A nanobody against a pyridoxamine 5'-phosphate oxidase domain protein

The starting design was a 121-residue nanobody that sat across strands and neighboring loops of its target, a pyridoxamine 5'-phosphate oxidase N-terminal domain-containing protein from Actinomycetes.

Target: MTATLSTIGVDGLPQVTAVAFHYDEADGVFRISLNDSRQKARNLRRTPLATLFIIDPENRFRTLEVRAGVEVEPDADFSFAAEAGAKYGHDFHDHDLPGQTRSKVTFHPRRIVATDVTPH

Starting nanobody: EVQLVESGGGVVQPGGSLRLSCAASGFTSVLRKDSWVRQAPGKGPEWVSWIITFLKEIFYADSVKGRFTISRDNSKNTLYLQMNSLRPEDTALYYCARDSLNADGSYERYSSQGTLVTVSS

Folding the sequences together gives this model.
């Protein structure tokens, strides 16, 4: 499932990108596999706060906004990249350039807003 | 006050059907995992099926796929488990559970007391 990820850039403006994510229902957290070379990775290390915005794929008028604290941990053996990508039929690391690393990023929700503006 | 109240257990012959219900009240969650769990005598708990609200993710244990169906009636805040083609190995205490992610980010787990399902000739 895809979310919009908003991270805080050096100028205070949000950087907004699309990400594949997993909801860990055992702990109530969201996780992504993140290539460490991307600007969003640098943003999260500097300012470990983010917003995930999720649109219901069956009803675009239903949305979930998750404001979260962020924990970034190395995925040194790429085991999380493989696990996270398996839902999409591949390993997220498969297309990385040589020498690129990945991190497991955990989103700890602090505020969540669910909205439904479905017209009748 | 948060409550989960299940019903629909009983004794049935092999090949028979039962429908379990779990009514929920007092919840204000924004994202939920609604689950059926069973525990057979002398065994540990087993996830039978779950549904994650909003994300529309559904799980079935391999042992029940094609025979059991999880569903929800949002207007009644009720979770269902339709159990068809029942086998003696389905005999267990069945309970519902809810893992709730609330608007303030808090995360809470609740479970019902359970209802016995006995499948025997």
């Amino acid at each position: 499932m895809t979310a919009t990820l908003s991270t805080i850039g050096v100028d205070g403006l949000p950087q907004v990108t699309a990400v594949a994510f997993h909801y860990d229902e055992a702990d109530g957290v969201f996780r992504i596999s993140l290539n460490d070379s991307r600007q969003k990775a640098r943003n999260l290390r500097r300012t470990p706060l983010a917003t995930l915005f999720i649109i219901d794929p069956e009803n675009r008028f239903r949305t979930l906004e998750v404001r979260a604290g962020v924990e970034v941990e190395p995925d040194a053996d790429f085991s999380f990249a493989a696990e996270a990508g398996a839902k999409y039929g591949h390993d997220f690391h498969d297309h990385d350039l040589p020498g690129q690393t990945r991190s497991k990023v955990t989103f700890h929700p602090r505020r969540i807003v669910a909205t439904d503006v479905t017209p009748h | 006050e948060v409550q989960l109240v299940e019903s629909g257990g009983g004794v049935v012959q092999p090949g028979g059907s039962l429908r379990l219900s779990c009514a929920a009240s007092g919840f204000t969650s924004v994202l939920r995992k609604d689950s059926w769990v069973r525990q057979a005598p002398g065994k540990g708990p087993e996830w039978v099926s779950w549904i994650i609200t909003f994300l529309k993710e559904i799980f079935y244990a391999d042992s029940v796929k094609g025979r059991f169906t999880i569903s929800r009636d949002n207007s009644k805040n009720t979770l269902y488990l339709q159990m068809n083609s029942l086998r003696p190995e389905d005999t267990a205490l069945y309970y519902c559970a809810r893992d709730s992610l609330n608007a303030d980010g808090s995360y809470e787990r609740y479970s019902s007391q359970g209802t016995l399902v006995t499948v025997s000739s």

All structures and binding effects here were computed rather than measured. Residues are numbered sequentially along each chain, not by an antibody scheme.

The nanobody's Leu31, Ile52, Leu55 and Leu101 gathered around target Tyr23, while its Phe54 lay against target Ile54, Asp56, Arg62, Thr63 and Leu64. Salt bridges joined binder Lys56 to target Asp56 and Glu58, and binder Glu57 to target Lys87. Each candidate carried mutations in the nanobody and was compared with the parent sequence, the best design up to that point.

The D99H/Y107N variant showed better predicted binding and became the parent sequence. Binder Tyr107 had rested along target Ala26 to Gly28 and hydrogen-bonded to the Glu25 backbone. The smaller asparagine gave up some packing but bonded to the Ala26 backbone as well. Binder His99 also reached target Glu25, so either mutation could have helped.

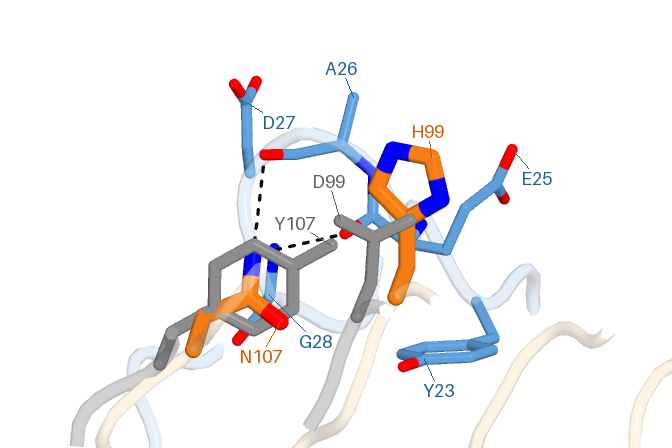
Y107N and D99H near target Tyr23 and Glu25 to Gly28, with old side chains gray, new ones orange and target residues blue. Here and below, any dashes link polar atoms that lie close in one sampled model; the description keeps to bonds found in a majority of the models.

With E57Y and L101I, the modelled association deteriorated sharply, and no reliable pose emerged. Tyrosine could not supply the charge that had paired with target Lys87, and isoleucine reshaped a side chain that had fitted against target Phe30, Pro109 and Ile112.

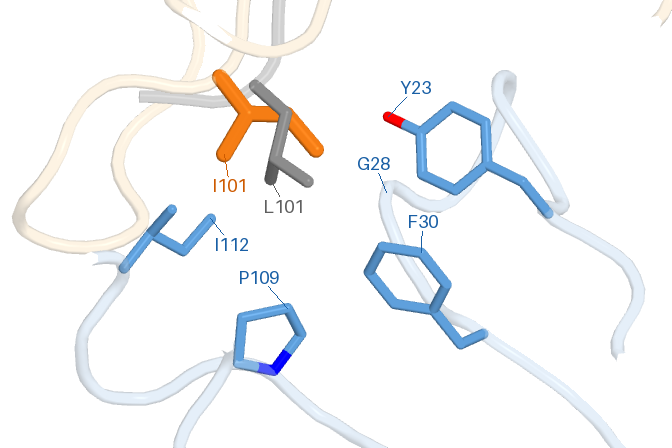
L101I among target Tyr23, Phe30, Pro109 and Ile112.

Under A103D and N107K, predicted affinity went up, and both were carried forward. Binder Lys107 kept the backbone hydrogen bonds and added a salt bridge to target Glu25, a plausible benefit beside an acidic loop. Binder Asp103 made the same backbone-to-backbone bond with target Ile112 that alanine had.

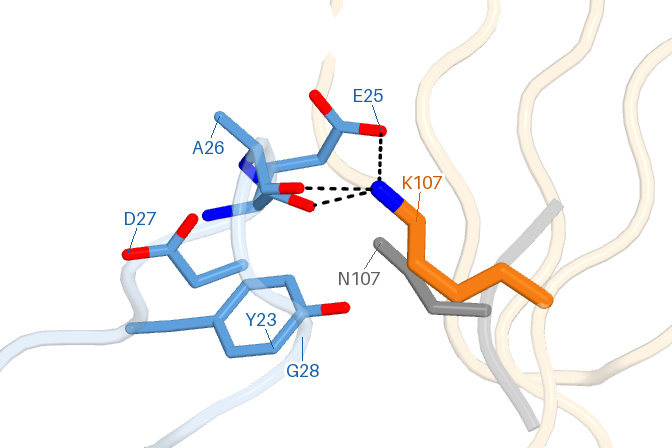
N107K beside target Glu25 to Gly28.

The D103L/K107N candidate was predicted to perform worse than the parent sequence. Binder Leu103 added packing on target Ile112, but Asn107 surrendered the salt bridge to target Glu25, again suggesting that a positive charge suited that spot.

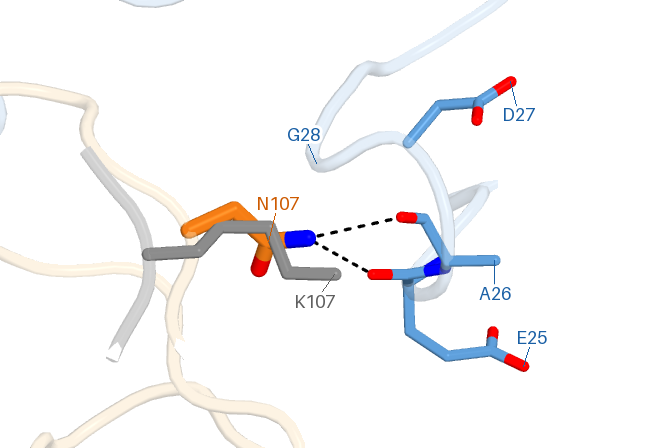
K107N beside target Glu25 to Gly28.

E57Y with H99Y was computed to be far weaker than the parent sequence and could not be placed with confidence. Binder His99 had only grazed target Glu25, so losing the bridge to target Lys87 was the likelier cause, though the bulk of Tyr99 may have contributed.

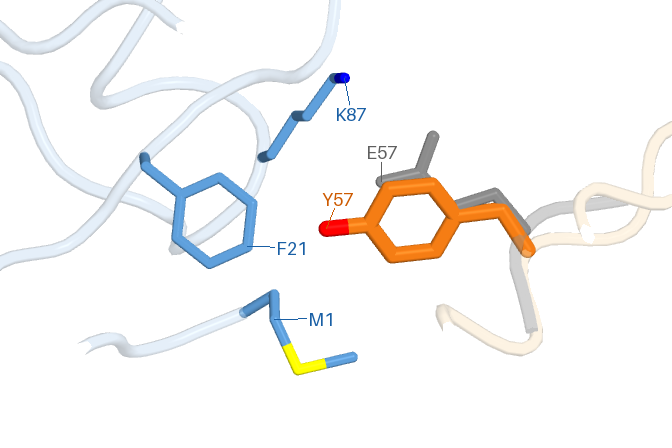
E57Y near target Met1, Phe21 and Lys87.

The K33R/N102L variant showed much poorer predicted binding, with no dependable pose. Binder Lys33 had formed a salt bridge with target Glu25, while Asn102 had only brushed target Ile112. Arginine preserved the charge, so its larger head group or the new leucine may have been at fault.

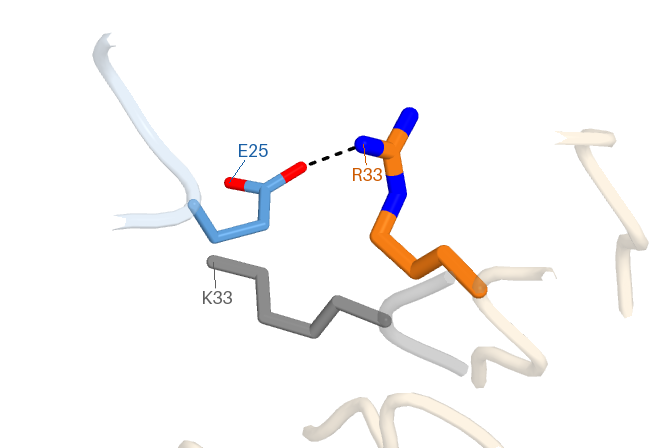
K33R beside target Glu25.

With L55I and L101I, the modelled association seemed to deteriorate. Binder Ile55 kept leucine's contacts with target Met1, Phe21 and Tyr23, but Ile101 traded target Tyr23 for Gly28 and Pro109. Binder Lys107 also lost its bonds to target Glu25. Branching closer to the backbone may have disturbed the fit.

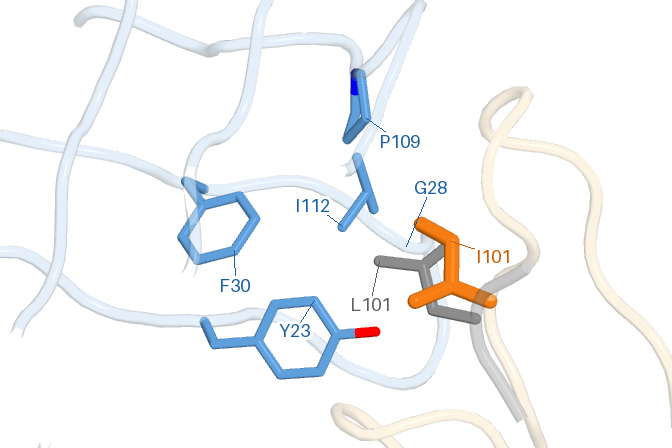
L101I among target Tyr23, Gly28, Pro109 and Ile112.

Under T53E and H99D, predicted affinity rose, making this the new parent sequence. Binder Thr53 had lacked a steady partner, whereas glutamate formed a salt bridge with target Arg62. That pairing perhaps outweighed the like charges now facing each other: binder Glu53 near target Asp56, and the restored Asp99 near target Glu25.

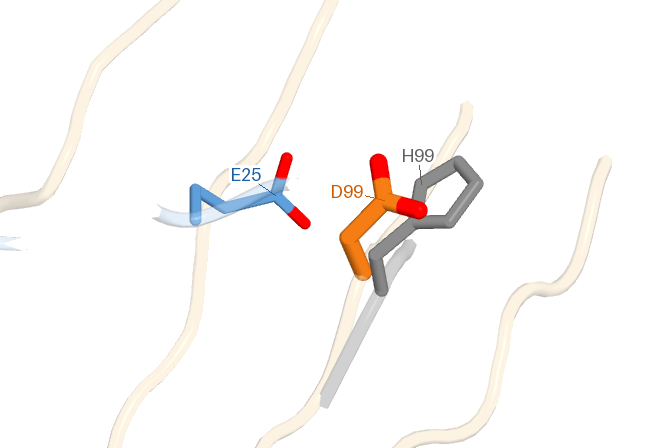
H99D beside target Glu25.

The E53W/F54Y candidate was predicted to perform far worse than the parent sequence, and its pose was uncertain. Tryptophan removed the charge that had paired with target Arg62, while tyrosine added a hydroxyl where binder Phe54 had nestled against target Ile54 and Leu64. Crowding was possible at either position.

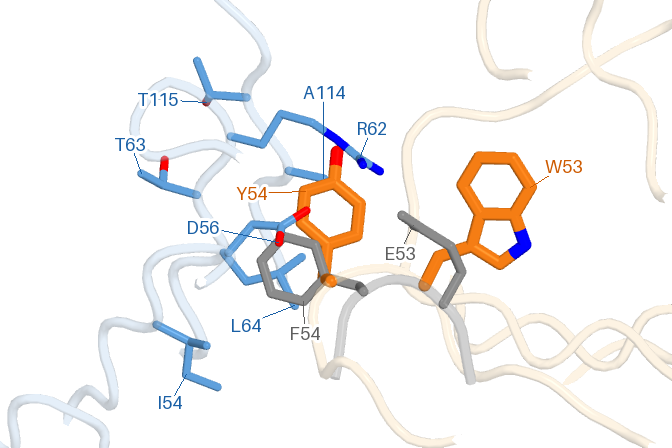
F54Y and E53W near target Ile54, Asp56, Arg62 and Leu64.

F54Q with D99Y came out far weaker than the parent sequence in the prediction. Binder Gln54 abandoned the ring's broad packing and merely skimmed target Met1 and Arg62, probably a poor exchange on a partly hydrophobic patch. Binder Tyr99 leaned on target Glu25, which lost its bonds to binder Lys107.

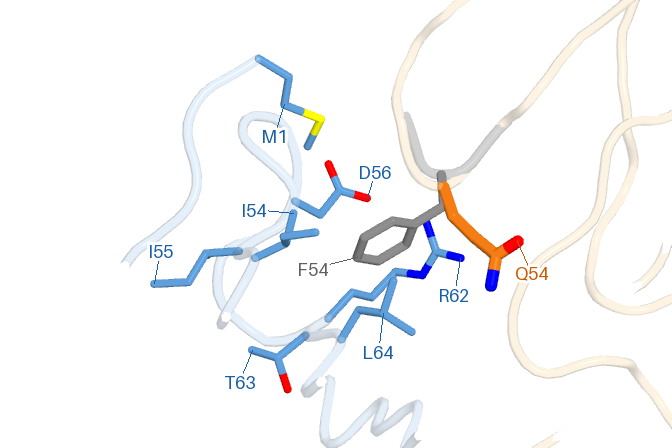
F54Q near target Met1, Ile54, Arg62 and Leu64.

The K33N/D103Q variant showed much poorer computed binding. Binder Asn33 still touched target Glu25 but, being neutral, could not keep the salt bridge. Binder Gln103 retained the backbone bond to target Ile112, leaving the lost charge pair as the more apparent explanation.

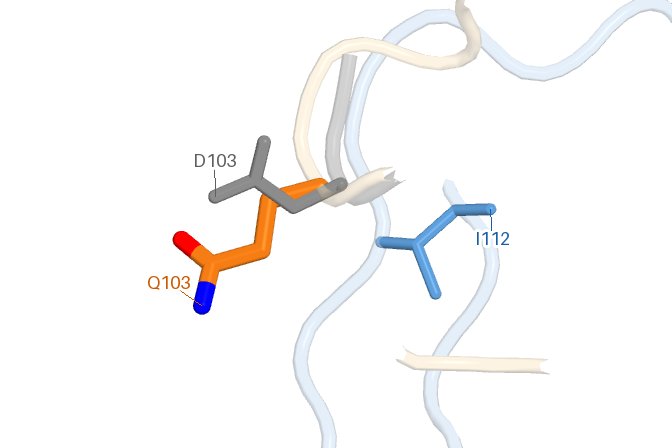
D103Q beside target Ile112.

With F54L and L101K, the predicted association worsened greatly, leaving no trustworthy pose. Leucine offered less surface than the ring that had covered target Ile54 and Leu64. Lysine brought a charge to where binder Leu101 had met target Tyr23 and Ile112, likely a costly place to bury one.

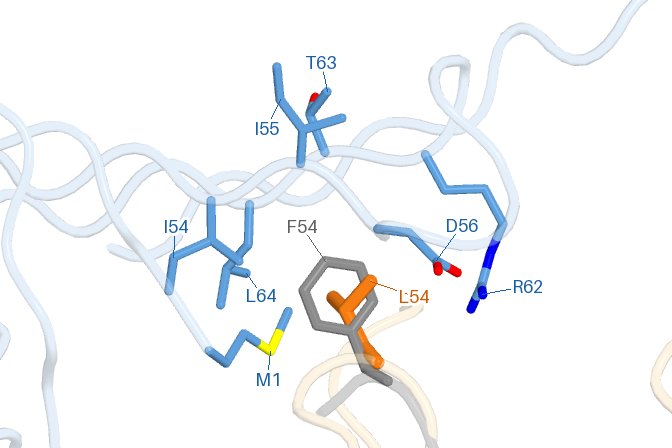
F54L near target Ile54, Arg62 and Leu64.

Under D104Q and G105R, expected affinity fell steeply. Both original residues had lightly touched target Pro109, and neither replacement found a steady partner. Elsewhere, binder Val30, Leu31 and Leu55 lost packing on target Ile112, Tyr23 and Met1, respectively. The direct contacts explained little, though losing a flexible glycine may have reshaped the binder's loop.

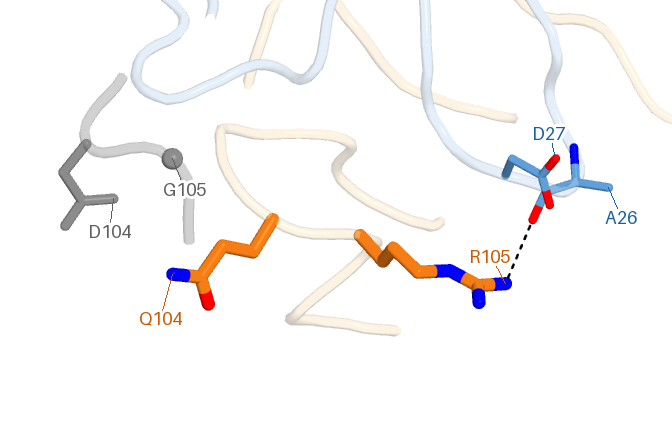
D104Q and G105R near target Ala26 and Asp27, with the old binder laid onto the new pose.

The E57Q/L101M candidate was predicted to perform worse than the parent sequence. Glutamine kept roughly the shape of binder Glu57 but lost the salt bridge to target Lys87. Binder Met101, like isoleucine earlier, left target Tyr23 for Gly28 and Pro109.

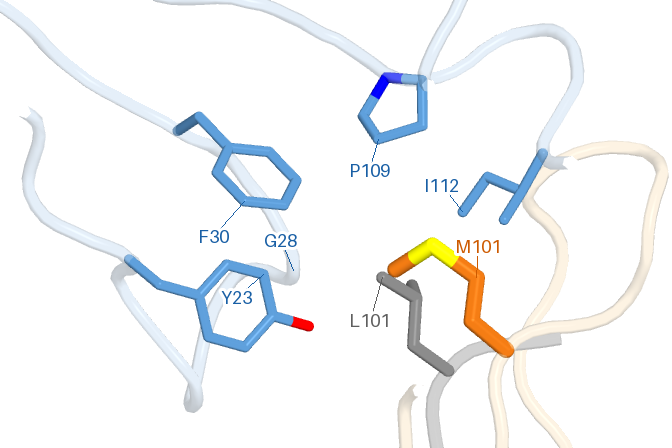
L101M among target Tyr23, Gly28, Pro109 and Ile112.

F54L with K56M was modelled as far weaker than the parent sequence and yielded no convincing pose. Besides giving up the aromatic ring, this candidate removed the positive charge that had bridged to target Asp56 and Glu58.

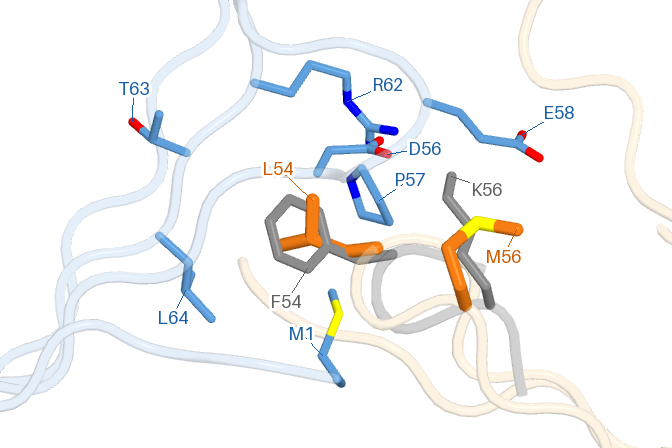
F54L and K56M near target Asp56, Glu58, Arg62 and Leu64.

The K33H/D103W variant showed much poorer predicted binding, and its placement was unreliable. A shorter, mostly neutral histidine was unlikely to maintain the salt bridge to target Glu25, and tryptophan added considerable bulk beside the backbone bond to target Ile112.

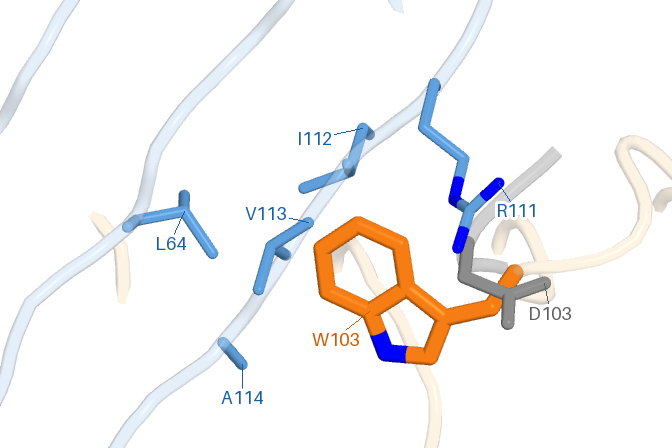
D103W near target Arg111 to Ala114, with the variant laid onto the earlier design's pose.

With L101T and D103M, the computed association deteriorated badly. Binder Met103 preserved the backbone bond, but the small, polar Thr101 lost target Tyr23 and scarcely reached Ile112. The missing hydrophobic packing was the likelier cause.

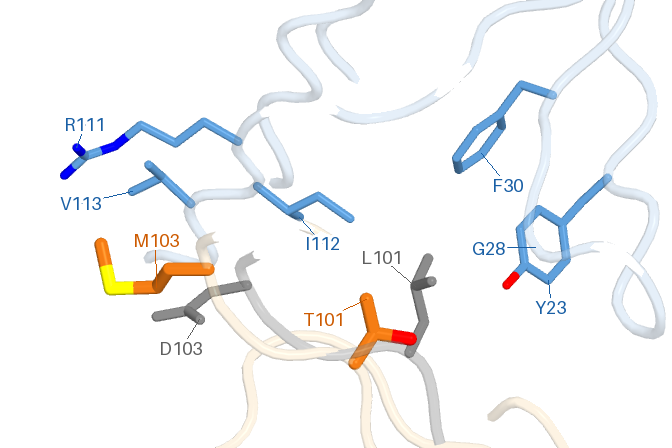
D103M and L101T near target Tyr23, Phe30 and Ile112.

The best design overall was the T53E/H99D candidate, which differed from the start by T53E, A103D and Y107K. Its predicted binding was far better than the starting design's, with moderate confidence in the modelled interface.

Final nanobody: EVQLVESGGGVVQPGGSLRLSCAASGFTSVLRKDSWVRQAPGKGPEWVSWIIEFLKEIFYADSVKGRFTISRDNSKNTLYLQMNSLRPEDTALYYCARDSLNDDGSKERYSSQGTLVTVSS

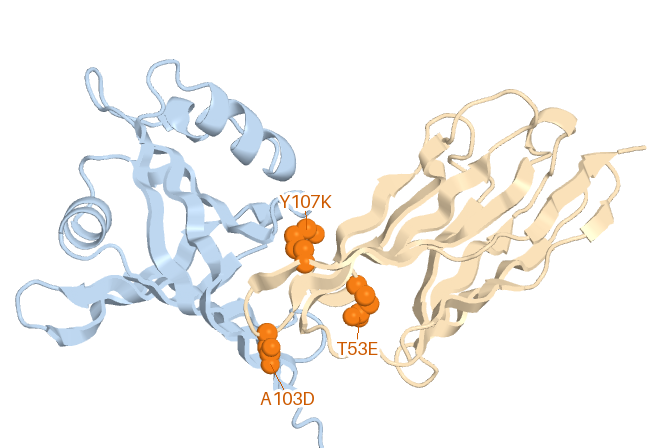
The whole final complex, with the target pale blue, the binder pale orange and the side chains that differ from the start as orange spheres.

For this target, the predictions favored hydrophobic packing supported by matched charges. The binder's Phe54 covered the patch around target Ile54 and Leu64, its Leu101 spanned target Tyr23 and Ile112, and its Leu31, Ile52 and Leu55 also met target Tyr23. The preferred charges were binder lysines at 33 and 107 for target Glu25, a lysine at 56 for target Asp56 and Glu58, and glutamates at 53 and 57 for target Arg62 and Lys87. Binder position 103 held target Ile112 through a backbone bond that survived several different side chains.

Because mutations came in pairs, these individual preferences remain inferences. Still, the predictions argued against neutralizing the salt bridges, altering the binder's Asp104 and Gly105 together, or replacing its Phe54, Leu101 or Lys33, even with a close chemical relative.